Antibody Fv substitutions against a halobacterial response regulator

The starting design was an antibody Fv whose heavy chain (HC) and light chain (LC) sat across helices and neighbouring loops of a response regulator from Halobacteria. All structures and outcomes here came from computation, and none was measured in an experiment.

Target sequence, possibly one domain of the protein: MSDVPTVLIVDDEHAITNLHARWLEDSYNIKKAYNGTEALEQIDEAVDIVLLDRRMPDHSGKEVLEEIRNRELDCRVAMVTAVEPDFDILELGFDDYICKPVSDPEQLHTIVSSLEIRSTYDSQLQEMLALSTKKAALENRKKADELAEHREYSNLKTKLASLRDNLSKTVEGLDNDDLRAEFQDRNTARSKLVQSSEQNNGSESPN

Starting design: VH: QVQLVQSGAEVKKPGASVKVSCKAFGYTFTAYSMHWVRQAPGQGLEWVGWILPYDGETNYAQKFQGRVTMTRDTSISTAYMELSRLRSDDTAVYYCARLSSTSNGLDIWGQGTMVTVSS VL: DIQMTQSPSSVSASVGDRVTIACRASESIYSSLNWYQQRPGKAPQLLIYAASSLHSGVPSRFSGSGSGTDFTLTINSLQPEDFATYYCQQNKSESPTFGGGTKLEIK

Folding the sequences together gives this model.
């Protein structure tokens, strides 16, 4: 999208929303919403990341997340929640989570950075696959000398090379110590959330 | 276990200032905004303002702008409300209350501090 | 400022009665409304948040309803300990405001 991601912070607690905005504003373009209605009015293709409170009085975080999916928007969503996990999180399509209270800015920056990297990788991979399909289609219909003189084929090859280089750099960023730790923490937390929900709701809860 | 304990009653003359303290126990003081609410005798609740102890950011009711100052000392988990240029209609019980992150409601209240302004 | 208007200012009722208390906002606050109970000589206590959610430990005879500008607190099967003053509060804005209160007197 742009060089600087846009992050929408959604929380009905004004003081905390403003604090989280102050923590991130030197690194990102920040938008704030203090309820689900305001969030849904501001969410569009320009928003790259949403930090979403699970409980809000007008629209729950679940309802906002479902509407994001219904609009087919490409943004990544992290839940910011004080609520003890329950089985309903298994139906939620969030990309990550952080527990309230958030004790320092680095916790928030780590989540946002991780989501940014994953979003960039997915988008570039999809584009590379689409362009590779077009390249194959042209090569099946055209001779090599026809392809060589066609400017759009040359542009296609250049774009593919650029995407391959960018994907290699993105994969290298995923091997970063901070990113690896965050993936491990997220996987562990999702496992604990499922296990905790089973213990909290008894042994007979389905999974 | 989670509780807010306020300083004792104050008697002040018109024109003076008062500073009420609110000490927090049993929770992370810096992570929750602290609200101040007053109640004049026989009257309803009136919101005065809030402070976020993490960085000291404040928001005051327009009625109190220029007369109220909210501060905190994070080393002793204590919030303060100072009201200056007191008048007789500032006579009230002053409460501190914590805002819950789960409910966005004032879920823990101090016992109240009576401030009496009289000649 | 969002102004909150409660009605009635007081009500008398008998144990076992059903009582309703109204709260009206000067503009839409969606469901950003809390209810507090204050017993004589005590600090207020959170009763209901988000218009209809019961705070932990609140008996199920209390319920809240409404959205937008019009809200209702209902007490079913009134008990002697329910005599108190009840306040609504909007928290949609950064500067929350309280209603004027409704004093519930037991006959």

Numbering is sequential along each chain, and residues without HC or LC belong to the target. HC Trp50, HC Leu52 and HC Tyr54 covered a helical patch comprising Ala15, Ile16, Leu19 and Trp23, while HC Asp55 formed a salt bridge with Arg22. CDR-H3 hydrogen-bonded to the acidic loop residues Asp12 and Glu13. The LC met His14, Asn35, Thr37, Pro57 and Asp58. Each variant was built on and compared with the incumbent, the best design so far.

The first variant combined LC Tyr30→Phe, LC Ser32→Thr and LC Ser93→Asn. The tyrosine had rested against Asn35, Thr37 and Asp58, and the serines had grazed Pro57 and His14, respectively. It ranked far worse. No reliable complex was predicted, leaving the cause unclear.

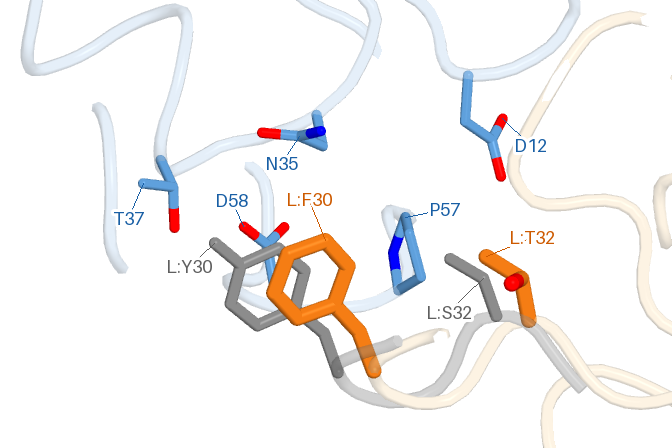
LC Tyr30→Phe and LC Ser32→Thr near Asn35, Thr37, Pro57 and Asp58, with old side chains gray, new ones orange and target residues blue. These views use one predicted model apiece and draw its polar contacts as dashes; only those that persist from model to model count as bonds in the text.

Next came HC Ser33→Pro, HC Asp55→Glu and HC Asn104→Arg. The serine had brushed Glu13 and Ala15, the aspartate had paired with Arg22, and the asparagine had hydrogen-bonded to Asp12. Predicted affinity decreased sharply. The Fv could not be placed with confidence; proline may have distorted CDR-H1, or the longer side chains may have fitted poorly.

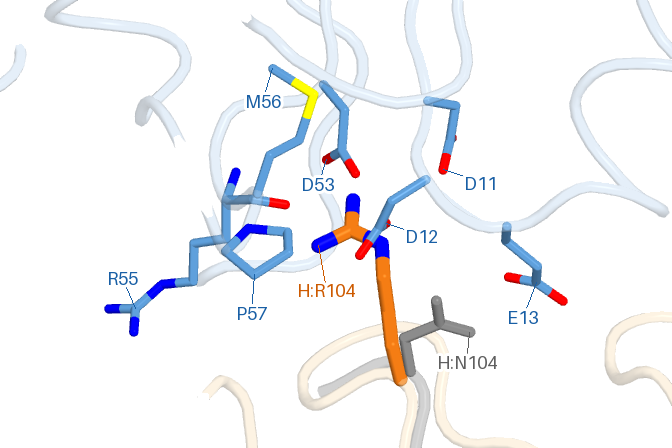
HC Asn104→Arg, overlaid on the earlier pose near Asp12, Asp53 and Arg55.

HC Ser33→Glu and HC Leu99→Trp changed two neighbours of Glu13, while LC Tyr30→Phe altered the ring against Thr37 and Asp58. The set was expected to hurt binding badly. It gave no dependable pose, possibly because it put extra negative charge and bulk beside Glu13.

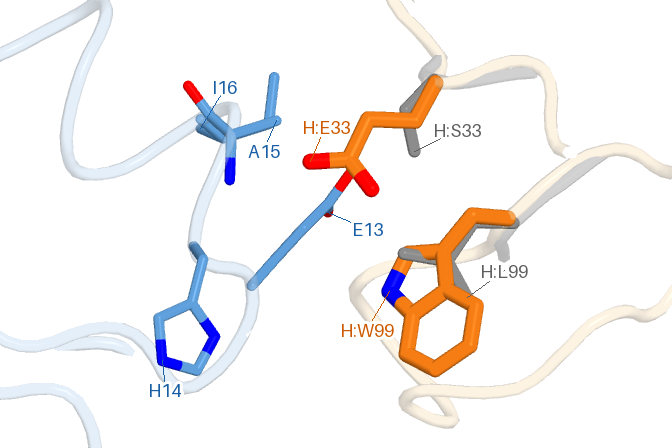
HC Ser33→Glu and HC Leu99→Trp, overlaid on the earlier pose near Glu13 and Ala15.

HC Ser33→Arg, beside Glu13 and Ala15, was joined by HC Glu57→Gln at an Arg22 contact and HC Ser101→Tyr at a hydrogen bond to Glu13. This was predicted to be very damaging. The binding geometry was uncertain, though two large replacements for serines could have crowded the interface.

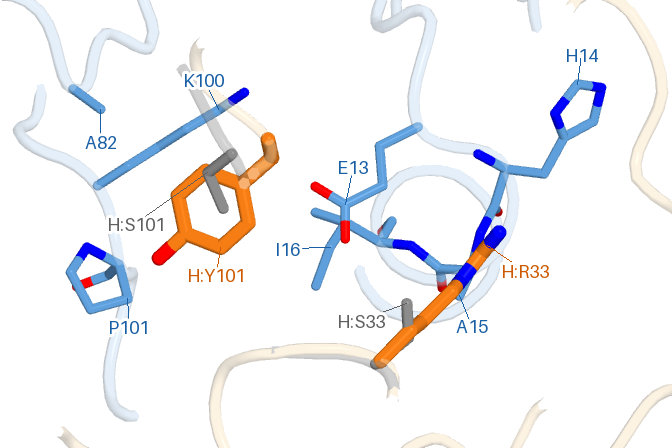
HC Ser101→Tyr and HC Ser33→Arg, overlaid on the earlier pose near Glu13, Ala15 and Lys100.

Another variant took HC Ser33→Arg with HC Ser100→Asn and LC Ala50→Trp. HC Ser100 had lacked a stable contact, whereas the alanine had leaned on Pro57. The combination was predicted to diminish binding greatly, and no convincing pose emerged. All variants replacing HC Ser33 thus fared poorly, although none changed it alone.

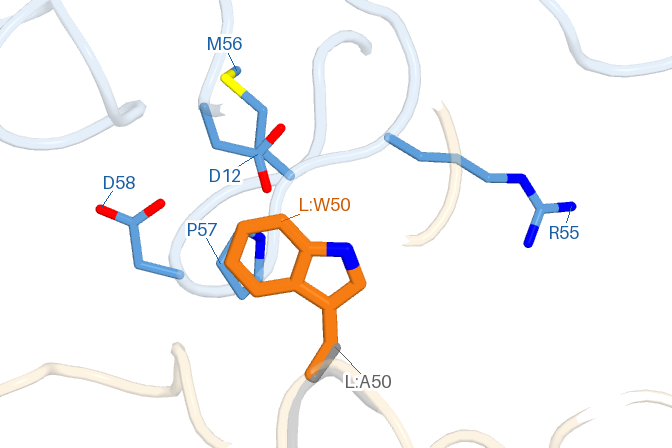
LC Ala50→Trp, overlaid on the earlier pose near Arg55, Pro57 and Asp58.

HC Ser101→Thr modified a hydrogen-bond partner of Glu13, LC Tyr30→Ser removed the ring against Asn35, Thr37 and Asp58, and LC Ser31→Asn changed a Pro57 contact. The variant ranked much worse, leaving the starting design as the incumbent. Without a trustworthy pose, contacts offered no explanation.

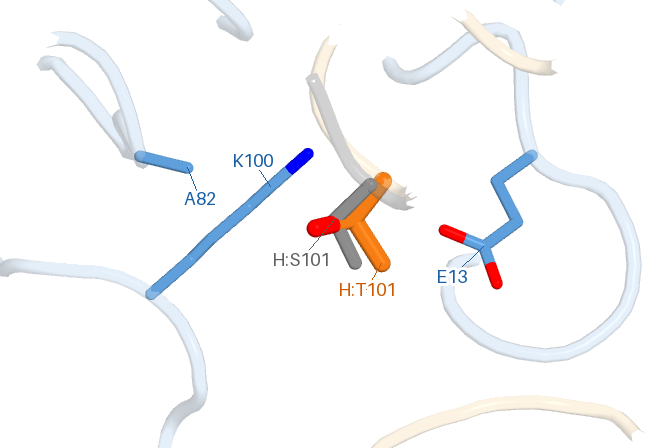
HC Ser101→Thr, overlaid on the earlier pose near Glu13, Ala82 and Lys100.

HC Thr102→Ala came with LC Asn91→Gln and LC Lys92→Tyr. The threonine had skimmed Arg55 and Ala82, the asparagine had lightly touched Asp12 and His14, and the lysine backbone had hydrogen-bonded to His14. Predicted affinity increased, and this became the incumbent. The HC Ala102 backbone now hydrogen-bonded to Arg55, and LC Tyr92 to Asn35, while LC Gln91 had no lasting contact. The new bonds may have outweighed lost packing between HC Leu52 and Ile16 and between LC Tyr30 and Asn35.

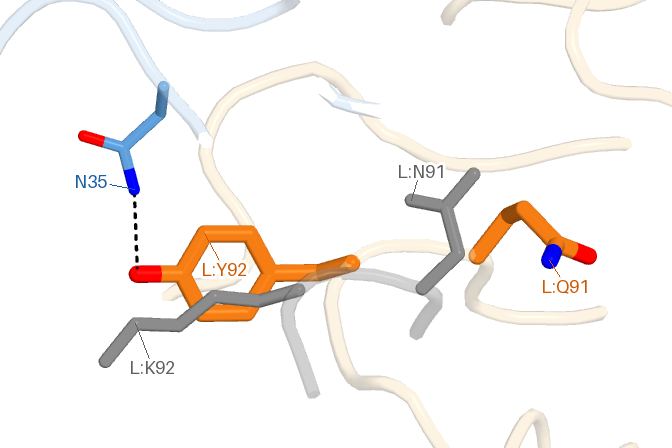
LC Lys92→Tyr and LC Asn91→Gln, shown with Asn35.

On that background, HC Leu52→Ile changed a contact with Ala15 and Leu19, LC Tyr30→Ser one with Pro57 and Asp58, and LC Ser31→Asn a glancing one with Pro57. These were expected to hurt binding. Isoleucine kept both partners and LC Asn31 bonded to the Pro57 backbone, but LC Ser30 scarcely reached the target and HC Ser101 lost its bond to Glu13. The losses perhaps exceeded the gain.

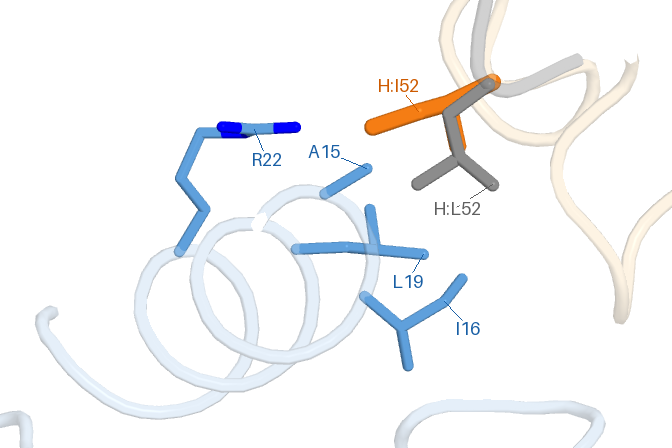
HC Leu52→Ile beside Ala15, Ile16 and Leu19.

HC Glu57→Asp, HC Ala102→Glu and LC Glu94→Gln replaced residues that, in the incumbent, had salt-bridged Arg22, bonded to Arg55 and lain against His14, respectively. They were predicted to be tolerated, but were not carried forward. The Arg22 and His14 contacts persisted, and HC Glu102 formed a salt bridge with Arg55. The cost of stripping water from those charges may have cancelled the benefit.

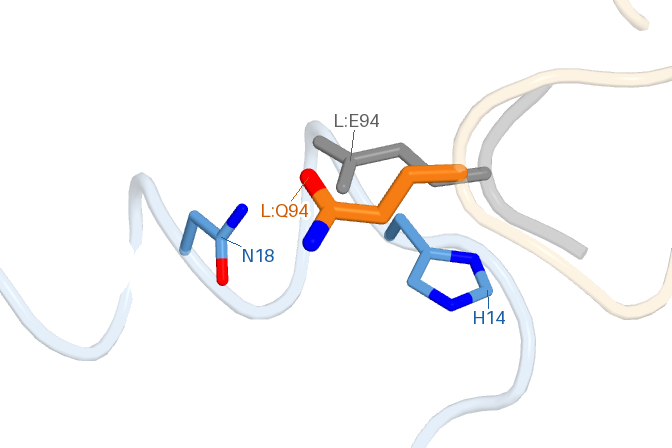
LC Glu94→Gln beside His14 and Asn18.

HC Trp50→Tyr, HC Glu57→Asp and HC Ser101→Gly altered contacts with Ala15, Arg22 and Glu13, in that order. Predicted affinity was essentially unchanged, and the incumbent stayed. Tyrosine still covered Ala15 and aspartate still paired with Arg22, suggesting some freedom of size at both sites. Glycine gave up the Glu13 hydrogen bond, which appeared dispensable here.

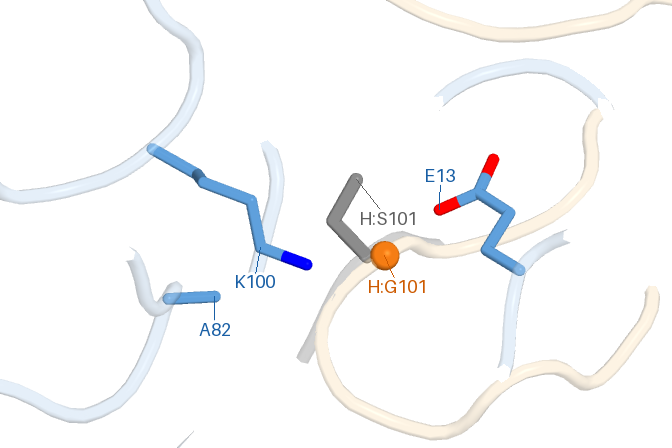
HC Ser101→Gly near Glu13, Ala82 and Lys100.

HC Ala31→Ser, HC Ser101→Thr and HC Leu106→Glu followed. The alanine had sat against Pro101, the serine had bonded to Glu13, and the leucine had made no consistent contact. Together they were predicted to boost binding, and all were kept. HC Ser31 retained Pro101, and HC Glu106 stayed off the target. HC Thr101 bonded to Asp12 while resting on Glu13, HC Ala102 added a backbone bond to Asp12 and packing with Met56, and HC Ser103 bonded to Asp11. Although HC Leu99 left Glu13, a better-seated CDR-H3 plausibly explained the gain.

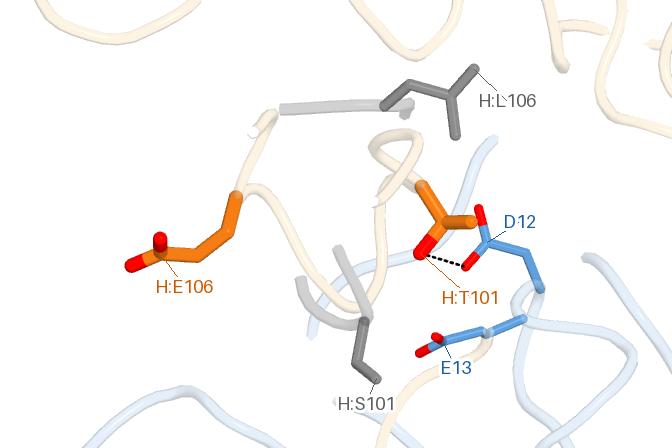
HC Ser101→Thr and HC Leu106→Glu with Asp12 and Glu13, the old binder overlaid on the new pose.

The new incumbent received HC Leu52→Ile, HC Gly105→Pro and LC Ser31→Asn. The leucine had covered Ala15 and Leu19, the glycine had grazed Arg55, and the serine had hydrogen-bonded to Asp58. The variant ranked about level and was set aside. Proline packed against Arg55, and asparagine against Pro57 and Asp58. This may have offset the isoleucine's loss of Leu19 and the loss of hydrogen bonds to Asp12, Arg55 and Asp58.

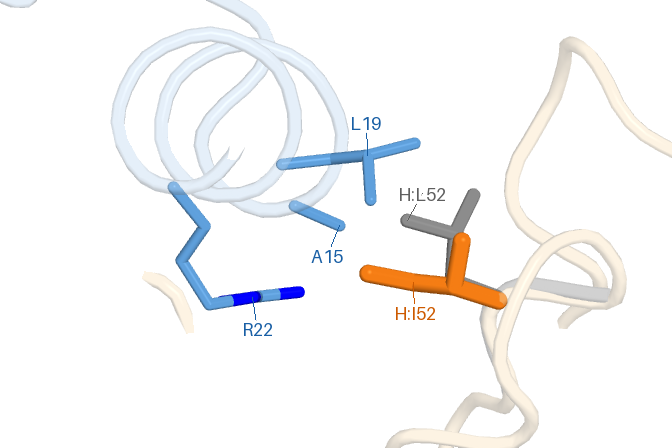
HC Leu52→Ile near Ala15, Leu19 and Arg22, the old binder overlaid on the new pose.

HC Tyr54→Phe changed the ring on Leu19 and Trp23, HC Asp55→Met the partner of Arg22, and HC Ser103→Ala a side chain bonded to Asp11 and Asp12. Predicted affinity decreased steeply. Phenylalanine kept its packing and added Pro105, and alanine preserved the backbone bonds. The missing salt bridge and serine hydroxyl were therefore the likelier causes, though their shares could not be separated.

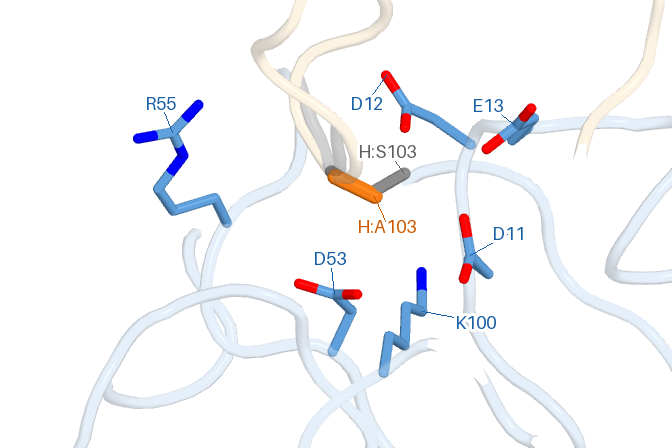
HC Ser103→Ala among Asp11, Asp12, Asp53 and Arg55.

LC Tyr30→Ser, LC Tyr92→Gly and LC Ser95→Thr were tried together. The first tyrosine had lain on Thr37 and Asp58, the second had bonded to His14 and Glu38, and the serine had no regular partner. The predicted effect was neutral, so the incumbent remained. Both shortened residues made only faint contact, and LC Ser31 traded its Asp58 bonds for packing on Pro57. The contacts did not explain why so much loss was tolerated.

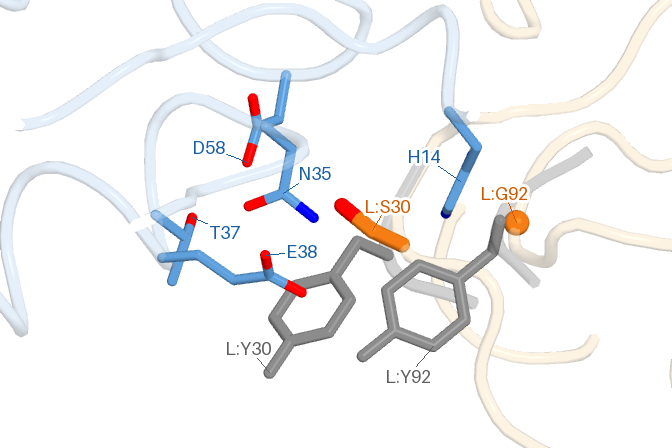
LC Tyr30→Ser and LC Tyr92→Gly near His14, Thr37, Glu38 and Asp58.

HC Leu52→Gly removed the side chain on Ala15 and Leu19, HC Thr101→Ser trimmed a hydrogen-bond partner of Asp12, and LC Gln91→Asp replaced a light contact with Asp12 and His14. This variant ranked worse. Glycine hardly reached Ala15, serine lacked the Asp12 bond, and LC Tyr49 lost its hold on Arg55. LC Asp91 also lay close to Asp12, so charge repulsion probably added to these losses.

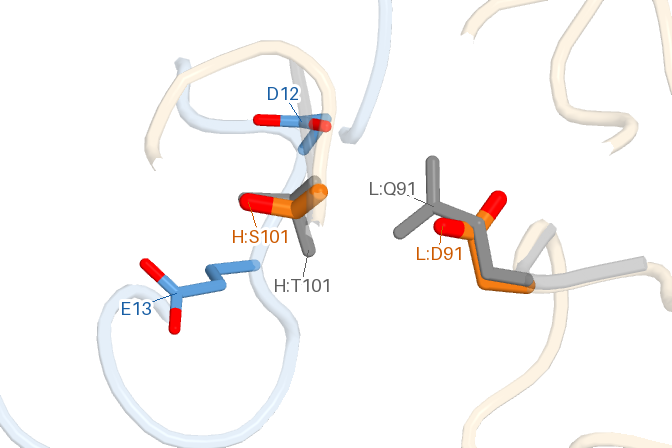
HC Thr101→Ser and LC Gln91→Asp near Asp12 and Glu13.

HC Ser103→Met replaced the serine bonded to Asp11, Asp12 and Arg55, alongside LC Tyr30→Arg at Thr37 and Asp58 and LC Ala50→Glu at Pro57. The trio was predicted to be severely damaging. No credible complex resulted; methionine may have been too large and nonpolar for the acidic site, though the other substitutions could also have contributed.

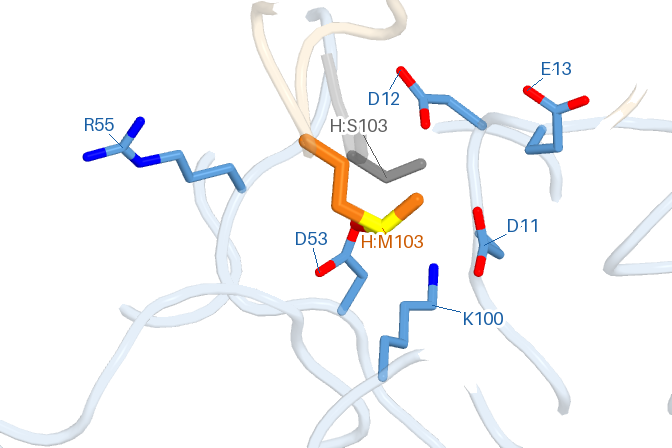
HC Ser103→Met with Asp11, Asp12, Asp53 and Arg55.

The best design overall carried HC Ala31→Ser, HC Ser101→Thr, HC Thr102→Ala, HC Leu106→Glu, LC Asn91→Gln and LC Lys92→Tyr. It ranked far better than the start, with a confidently predicted interface.

Final design: VH: QVQLVQSGAEVKKPGASVKVSCKAFGYTFTSYSMHWVRQAPGQGLEWVGWILPYDGETNYAQKFQGRVTMTRDTSISTAYMELSRLRSDDTAVYYCARLSTASNGEDIWGQGTMVTVSS VL: DIQMTQSPSSVSASVGDRVTIACRASESIYSSLNWYQQRPGKAPQLLIYAASSLHSGVPSRFSGSGSGTDFTLTINSLQPEDFATYYCQQQYSESPTFGGGTKLEIK

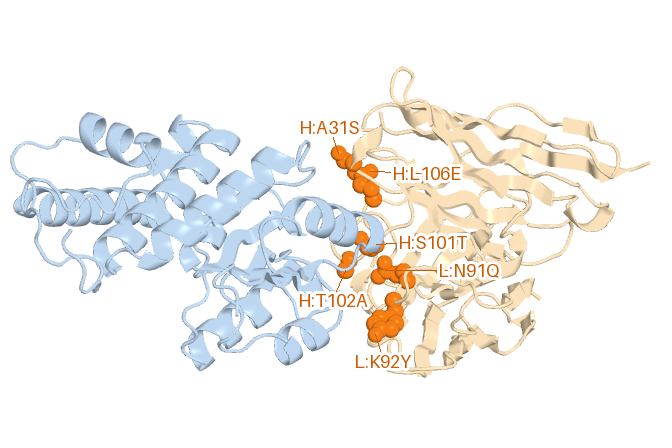
The final complex, with the target pale blue, the binder pale orange and side chains that differ from the start as orange spheres.

The predictions favored small CDR-H3 residues, namely HC Thr101, HC Ala102 and HC Ser103, offering hydroxyl and backbone hydrogen bonds to Asp11, Asp12 and Arg55. On the helix, they favored aromatic side chains at HC 50 and HC 54 and a branched hydrophobic one at HC 52 over Ala15, Leu19 and Trp23, with HC Asp55 facing Arg22. Small LC Ser31 and LC Ala50 suited the Pro57–Asp58 loop, and LC Tyr49 supported Arg55, whereas the tyrosines at LC 30 and LC 92 appeared replaceable in the best design. Because substitutions always came in groups, the cautions remained inferences: the predictions disfavored replacing HC Ser33, adding bulk at HC 103 or LC 50, removing the HC Asp55 charge together with the HC Ser103 hydroxyl, and placing an acid beside Asp12.